Student: The target is a DUF2690 domain-containing protein from Pseudonocardiaceae.

Target sequence: MGSRGIRIIGLSVAGVLSATLATATSATAEAGAPQGALASCYAQSCEGKWPDATGCAADAFTPRQNTSPEGIIVELRYSPTCRAAWGRIRSGIPGDRVRVHSSDGSNYAREITSGSDTFTQMVNDAGLLAWACVRAAITNTLTCTGSY

Starting binder: QSSLSPEMIQIIKRRLRRFLSVMRARRASGGQQQQQQQQQRRQEELEREPGELSDEEKMRDAQEKLDLLERLA

Predicted complex (target, then binder):
């Protein structure tokens, strides 16, 4: 009875299971860290930094969002204090990947390794446009927000 | 990857069913949704991978995967 192995042929399970047992980091908790300062970066100086570590997440809101055919919610997050944006996904599974883009060509991505949510590093959004996309595990669809 | 938990199998099945349902509805409504989301579609094209399956091919692939997972249940 227990010797029946499951061979899933034709499934792209690498995106679902490749998360393995990688240790979860605080990267899944956008607003969990206490603030030592209200914000420690602004505009270009936020580029590539984390919204929780910099304090930018504290005043963030979601000016744009979308929902993928799989039900993944992709959000473009924006901090007015930092004038910076980042991507967040909710209702995902391991292997789903969010990417934030800037109109200046910068982008940062992050894949869910455990749980259902993750978020990216920031792009400068002062005088620029930003948007976020999710690439779904298994189906490989891409769904993007509008720009902000 | 040789062992999926029963819980993960159910999550994957639900995602495949939702994906197929949404994509079939989009096909049935034609170009109305595409006009309302043209900017988002352009942004999606910027990230499209070489050799990526078309929407119709993705739907076929998703149905095949769902059929396989349903036989395991």
């Amino acid at each position: 009875m227990g010797s029946r192995g499951i061979r899933i042929i034709g499934l792209s399970v690498a995106g679902v299971l490749s998360a393995t047992l990688a240790t979860a980091t605080s990267a899944t908790a956008e607003a969990g860290a206490p603030q030592g300062a209200l914000a420690s970066c602004y505009a270009q100086s936020c580029e590539g930094k984390w919204p929780d570590a910099t304090g930018c997440a504290a005043d963030a809101f979601t000016p744009r969002q979308n929902t993928s055919p799989e039900g993944i919610i992709v959000e473009l997050r924006y901090s007015p204090t930092c004038r910076a944006a980042w991507g967040r996904i909710r209702s995902g599974i391991p292997g789903d990947r969010v990417r934030v883009h800037s109109s200046d060509g910068s982008n940062y991505a992050r894949e869910i390794t455990s749980g259902s949510d993750t978020f990216t590093q920031m792009v400068n959004d002062a005088g620029l446009l930003a948007w976020a996309c999710v690439r779904a595990a298994i189906t490989n669809t891409l769904t993007c927000t509008g720009s902000y | 990857q040789s062992s999926l938990s029963p819980e993960m199998i159910q999550i994957i099945k639900r995602r495949l069913r939702r994906f197929l349902s949404v994509m079939r509805a989009r096909r049935a409504s034609g170009g109305q949704q595409q006009q309302q989301q043209q900017q988002q579609r352009r942004q999606e094209e910027l990230e499209r991978e070489p050799g990526e399956l078309s929407d119709e091919e993705k739907m076929r692939d998703a149905q095949e995967k769902l059929d396989l997972l349903e036989r395991l249940a």

How does this minibinder sit?

Tutor: Its first helix lies across target P69, E70, I93 and I138. The second covers the strands bearing W131 and L142, the next loop reaches target R135, and the third helix meets the backbone at I138 and N140. Every structure and outcome here is computed, with nothing measured.

Student: We begin with R15K. Binder R15 lies against target I72 and I93 and forms a salt bridge with D96. What happens?

Tutor: The mutant outperforms the start in silico and becomes the baseline. K15 gives up the salt bridge, hydrogen-bonds to the target backbone at E70 and S91, and touches E70, I93 and I138. Binder L16 also reaches I138. Lysine's compact charged tip probably fits among those backbone groups better than arginine's broad one.

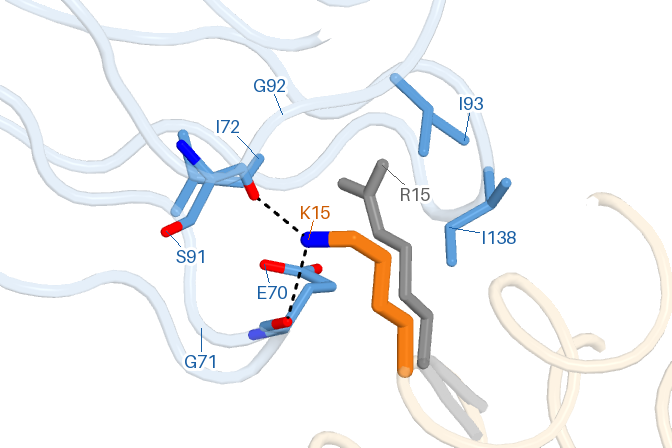
R15K near target E70, S91, I93 and I138, with the old side chain gray, the new one orange and target residues blue. In every panel, a dashed line is a polar contact in that particular model; the text counts only contacts that most of the models share.

Student: Next come Q43M, E47V and K58Y. Q43 touches target W131. E47 contacts L142 and hydrogen-bonds to H101 and, through backbone, R135. K58 bonds to the N140 backbone, close to the positive R135.

Tutor: A predicted gain, so all three join the baseline. M43 rests on target W131 and G146, and V47 on H101 and W131. Y58 keeps the backbone bond and lies against N140 and T141. Covering the tryptophan with nonpolar groups and removing a charge repulsion could both help, but the credit cannot be divided.

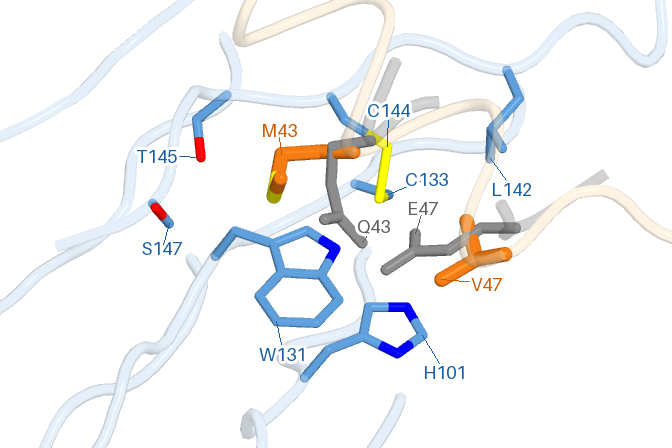
E47V and Q43M near target H101, W131 and C144, with the old binder laid onto the new pose.

Student: What about L4I, L16P and E44L? L4 has no lasting contact, L16 touches target I138, and E44 meets T143 and C144, bonding to the latter's backbone.

Tutor: This mutant underperforms badly in silico and is dropped. It cannot be placed reliably on the target, so there are no contacts to read. Proline lacks the backbone NH that a helix needs, making L16P the main suspect, though it is not tested alone.

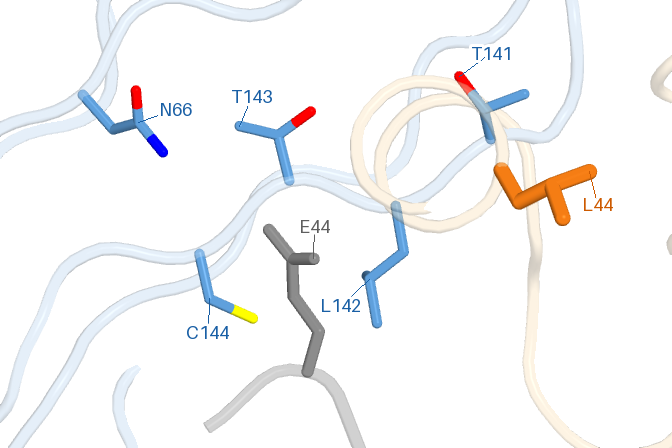
E44L near target L142, T143 and C144, with the mutant laid onto the earlier design's pose.

Student: And M8Y, where the methionine touches target I93?

Tutor: The prediction is about level, and the baseline stays. Y8 leaves I93 and only grazes target R7, suggesting that the I93 contact contributes little.

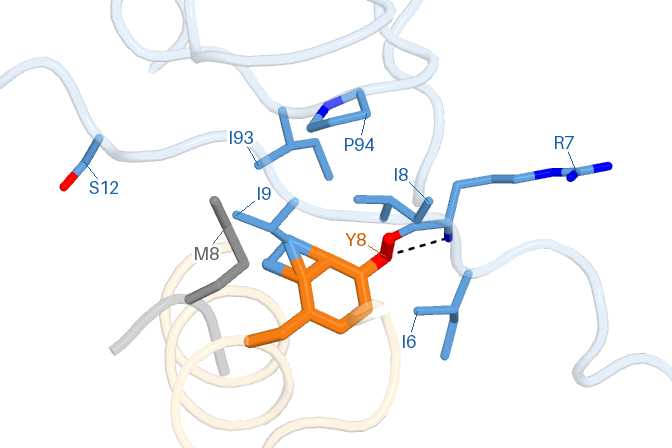
M8Y near target R7, I93 and P94.

Student: Take E7R, Q39E and L69F. Binder E7 and L69 make no regular contact, while Q39 touches target G146 and hydrogen-bonds to S147.

Tutor: No appreciable change is predicted, so none is kept. E39 retains both contacts and adds a bond to the S147 backbone. The other two positions stay off the interface.

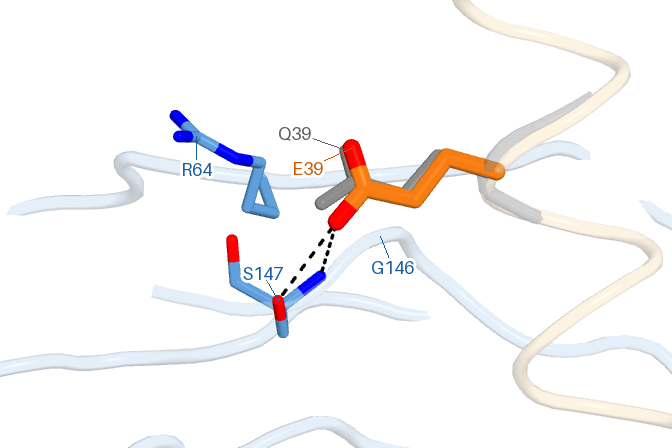
Q39E near target R64, G146 and S147.

Student: Now E7K, R18Q and E52R. E7 is clear of the target. R18 touches target P69 and G71 and bonds to the backbone of S68 and P69, and E52 pairs with R135.

Tutor: That gives a predicted loss, and the baseline stands. Q18 only brushes target P69, E70 and G71, while R52 loses the salt bridge. Glutamine may be too short for those backbone bonds, and arginine is an unlikely partner for the positive R135. Either could be responsible.

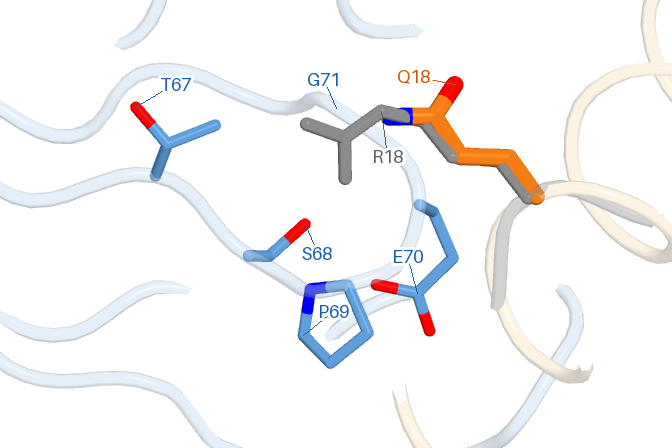
R18Q near target S68, P69, E70 and G71.

Student: How does Q39E do alone, at that contact with target G146 and S147?

Tutor: It ties with the baseline in silico and is left out. The extra bond to the S147 backbone appears again, so an added hydrogen bond need not improve a design.

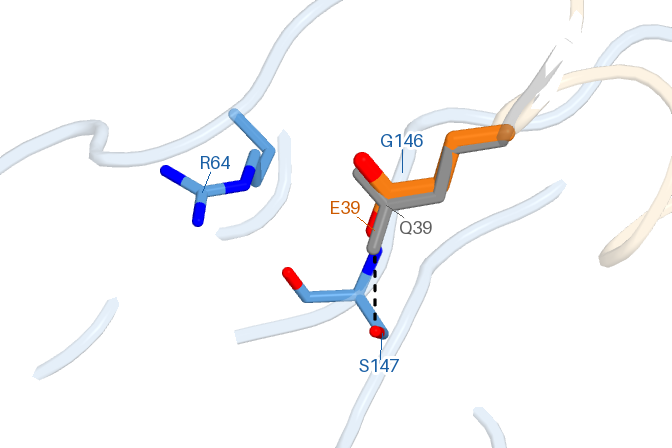
Q39E by itself near target R64, G146 and S147.

Student: Then L16F, L68H and L69F. Of these binder leucines, only L16 touches the target, at I138.

Tutor: The predictions show no real difference, and nothing carries forward. F16 reaches target T139 as well as I138, but binder K15 and K65 lose their hold on I138, perhaps offsetting that. H68 and F69 make no lasting contact.

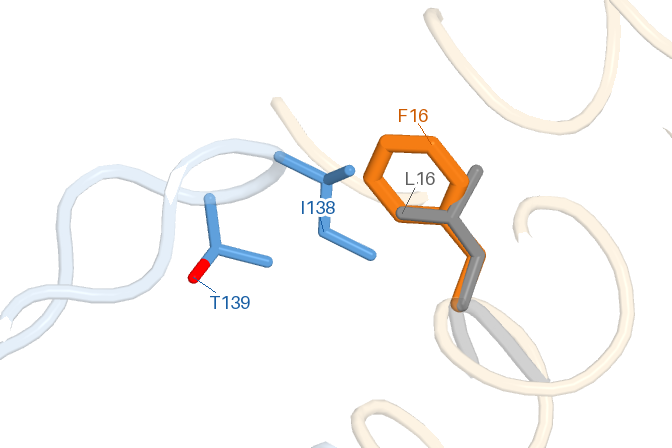
L16F beside target I138 and T139.

Student: What does K15E do? The lysine bonds to the target backbone at E70 and S91 and touches I93 and I138.

Tutor: It underperforms in silico, so K15 stays. E15 keeps only a contact with target E70 and sits near the negative D96. A carboxylate cannot donate hydrogen bonds to backbone carbonyls, and these acidic neighbors probably repel it.

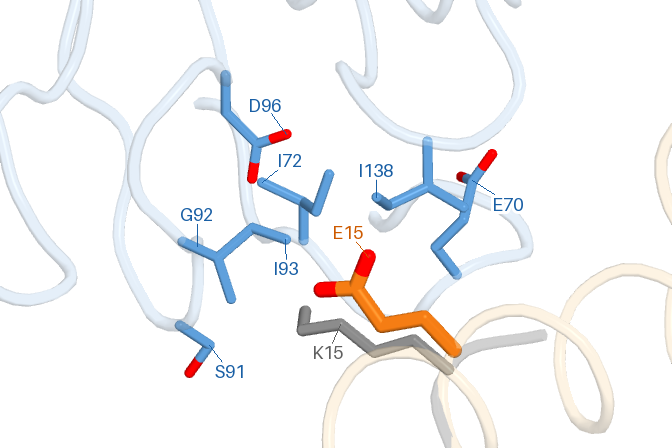
K15E near target E70, S91, I93 and D96.

Student: Consider S29A, Q33E and Q35P. None of these binder residues keeps contact with the target.

Tutor: Together they bring a predicted gain and form the new baseline. The replacements stay off the interface too, so contacts do not explain it. Alanine favors helices, and proline can suit a helix's first turn, where position 35 lies, but an effect on the fold is only a guess.

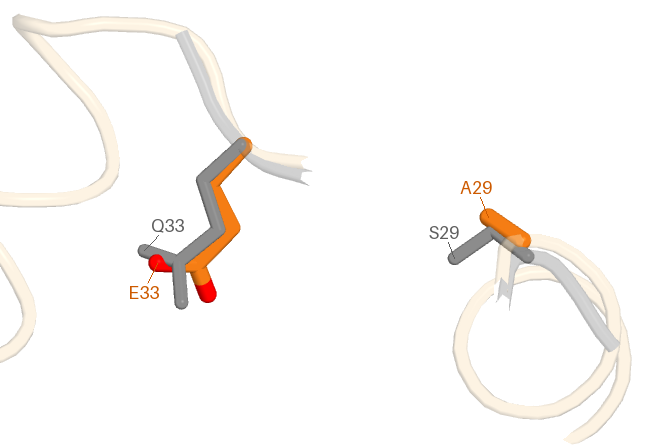
S29A and Q33E, with no target residue close enough to draw.

Student: How about I12L, K15M and F19Y? I12 touches target I138, and K15 has its bonds to E70 and S91. F19 lies across P69, E70, T139 and T141, with a backbone-to-backbone bond to P69.

Tutor: The computed result is essentially unchanged, and the baseline holds. L12 and Y19 preserve their contacts. M15 loses the hydrogen bonds but lies along target E70, I72 and I93. Nonpolar contact may compensate, so a positive charge seems optional there, at least in this combination.

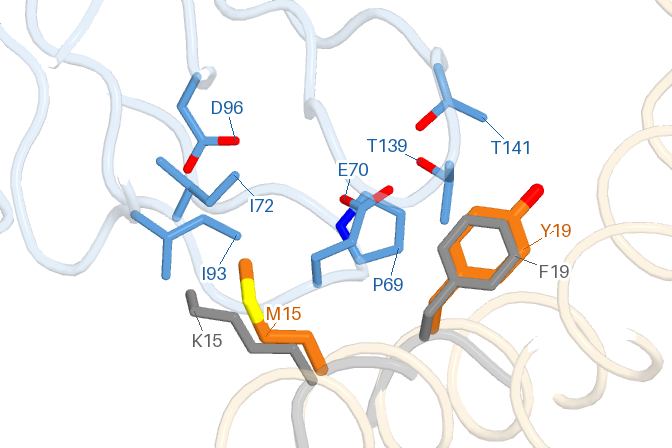
K15M and F19Y near target P69, E70, I72, I93 and T139.

Student: And E44R? The glutamate touches target T143 and C144 and bonds to the C144 backbone.

Tutor: Neither gain nor loss is predicted, so E44 remains. R44 drops the bond and rests against target L142 and C144. The charge here appears to matter little.

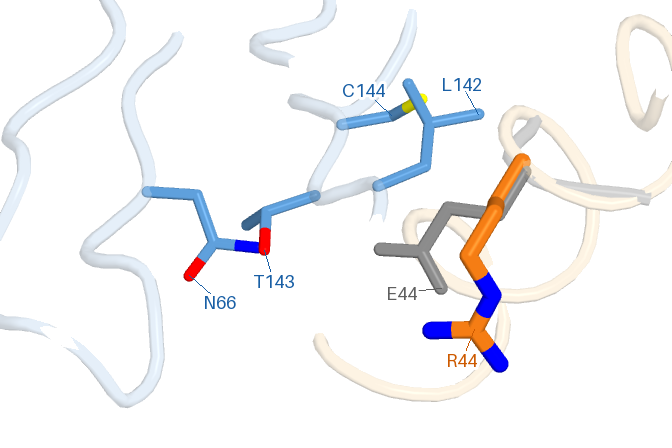
E44R near target L142, T143 and C144.

Student: Next is V47Q, where valine sits against target H101 and W131.

Tutor: The baseline outperforms it in silico and is retained. Q47 hydrogen-bonds to H101 but loses W131. Since this is a lone mutation, it suggests that nonpolar contact with the tryptophan is worth more than that bond.

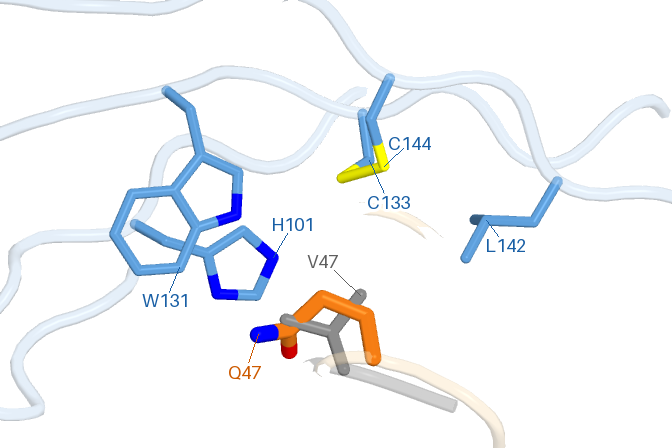
V47Q near target H101, W131 and L142.

Student: What of M23Y, V47N and E52D? M23 touches target P69, V47 touches H101 and W131, and E52 pairs with R135.

Tutor: The prediction is a loss, and they are discarded. Y23 and D52 keep the old contacts. N47 bonds to target H101 and touches C133 but leaves W131. The resemblance to V47Q makes it the likeliest cause.

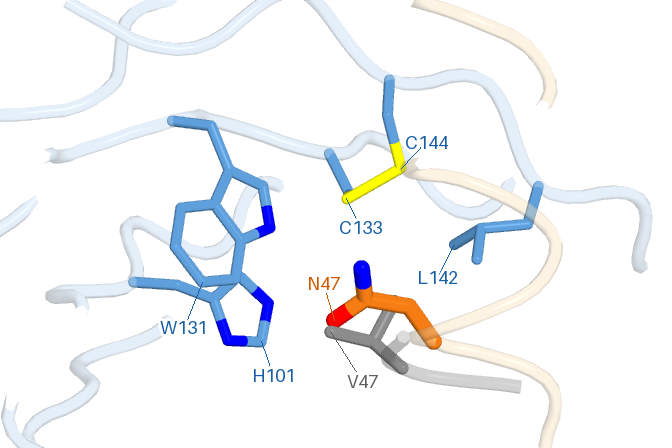
V47N near target H101, W131 and C133.

Student: Now I12A, V47L and Y58F. I12 meets target I138, V47 meets H101 and W131, and Y58 lies on N140 and T141, bonding to the N140 backbone.

Tutor: A large predicted loss follows, leaving the baseline in place. A12 scarcely reaches target I138, L47 trades W131 for L142, and F58 lacks the hydroxyl and loses the hydrogen bond. All three parts of the interface give something up, which may explain the size of the drop, but no single mutation can be blamed.

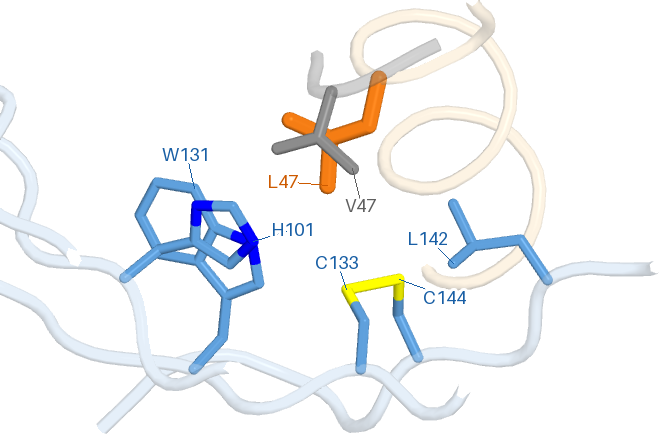
V47L near target H101, W131 and L142.

Student: Take F19Y, M43A and L46M. F19 spans target P69, E70, T139 and T141. M43 touches W131 and G146, and L46 touches W131.

Tutor: This one underperforms in silico and is not adopted. Y19 and M46 keep their contacts, while A43 still touches target W131 but loses G146. Binder Q39 also loses its bond to S147. F19Y was tolerated in an earlier combination, so the shrinkage at 43 is the more plausible cause, though L46M may contribute.

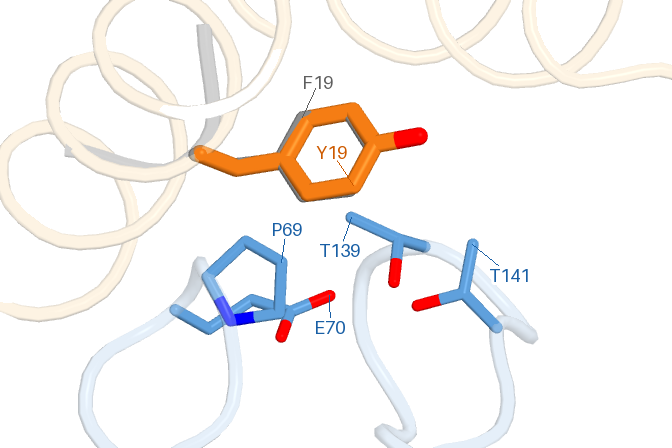
F19Y near target P69, E70, T139 and T141.

Student: Which design comes out best overall?

Tutor: The one carrying R15K, S29A, Q33E, Q35P, Q43M, E47V and K58Y. It far outperforms the start in silico, and its interface is predicted with confidence.

Final binder: QSSLSPEMIQIIKRKLRRFLSVMRARRAAGGQEQPQQQQQRRMEELVREPGELSDEEYMRDAQEKLDLLERLA

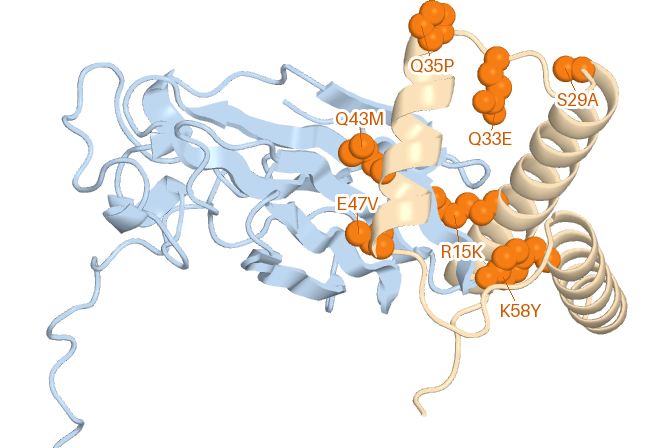
The whole final complex, with the target pale blue, the binder pale orange and side chains that differ from the start as orange spheres.

Student: So what does this target want from a binder?

Tutor: The predictions favor nonpolar cover for target W131, from binder M43, L46 and V47. Valine is the only residue tried at 47 that reaches that ring. On the first helix they favor lysine at 15 for the target's E70 and S91 backbone, sizable nonpolar residues at 12 and 16 against I138, and an aromatic at 19 over P69 and T139. Less certainly, since these change only in groups, they favor R18 for the backbone at S68 and P69, an acid at 52 facing R135, and Y58 bonding to N140. Binder positions 8, 39 and 44 look more tolerant.

They argue against an acid at 15 and a polar amide at 47. With the same caution about grouped mutations, they also disfavor proline in the middle of the first helix and alanine at 12 or 43.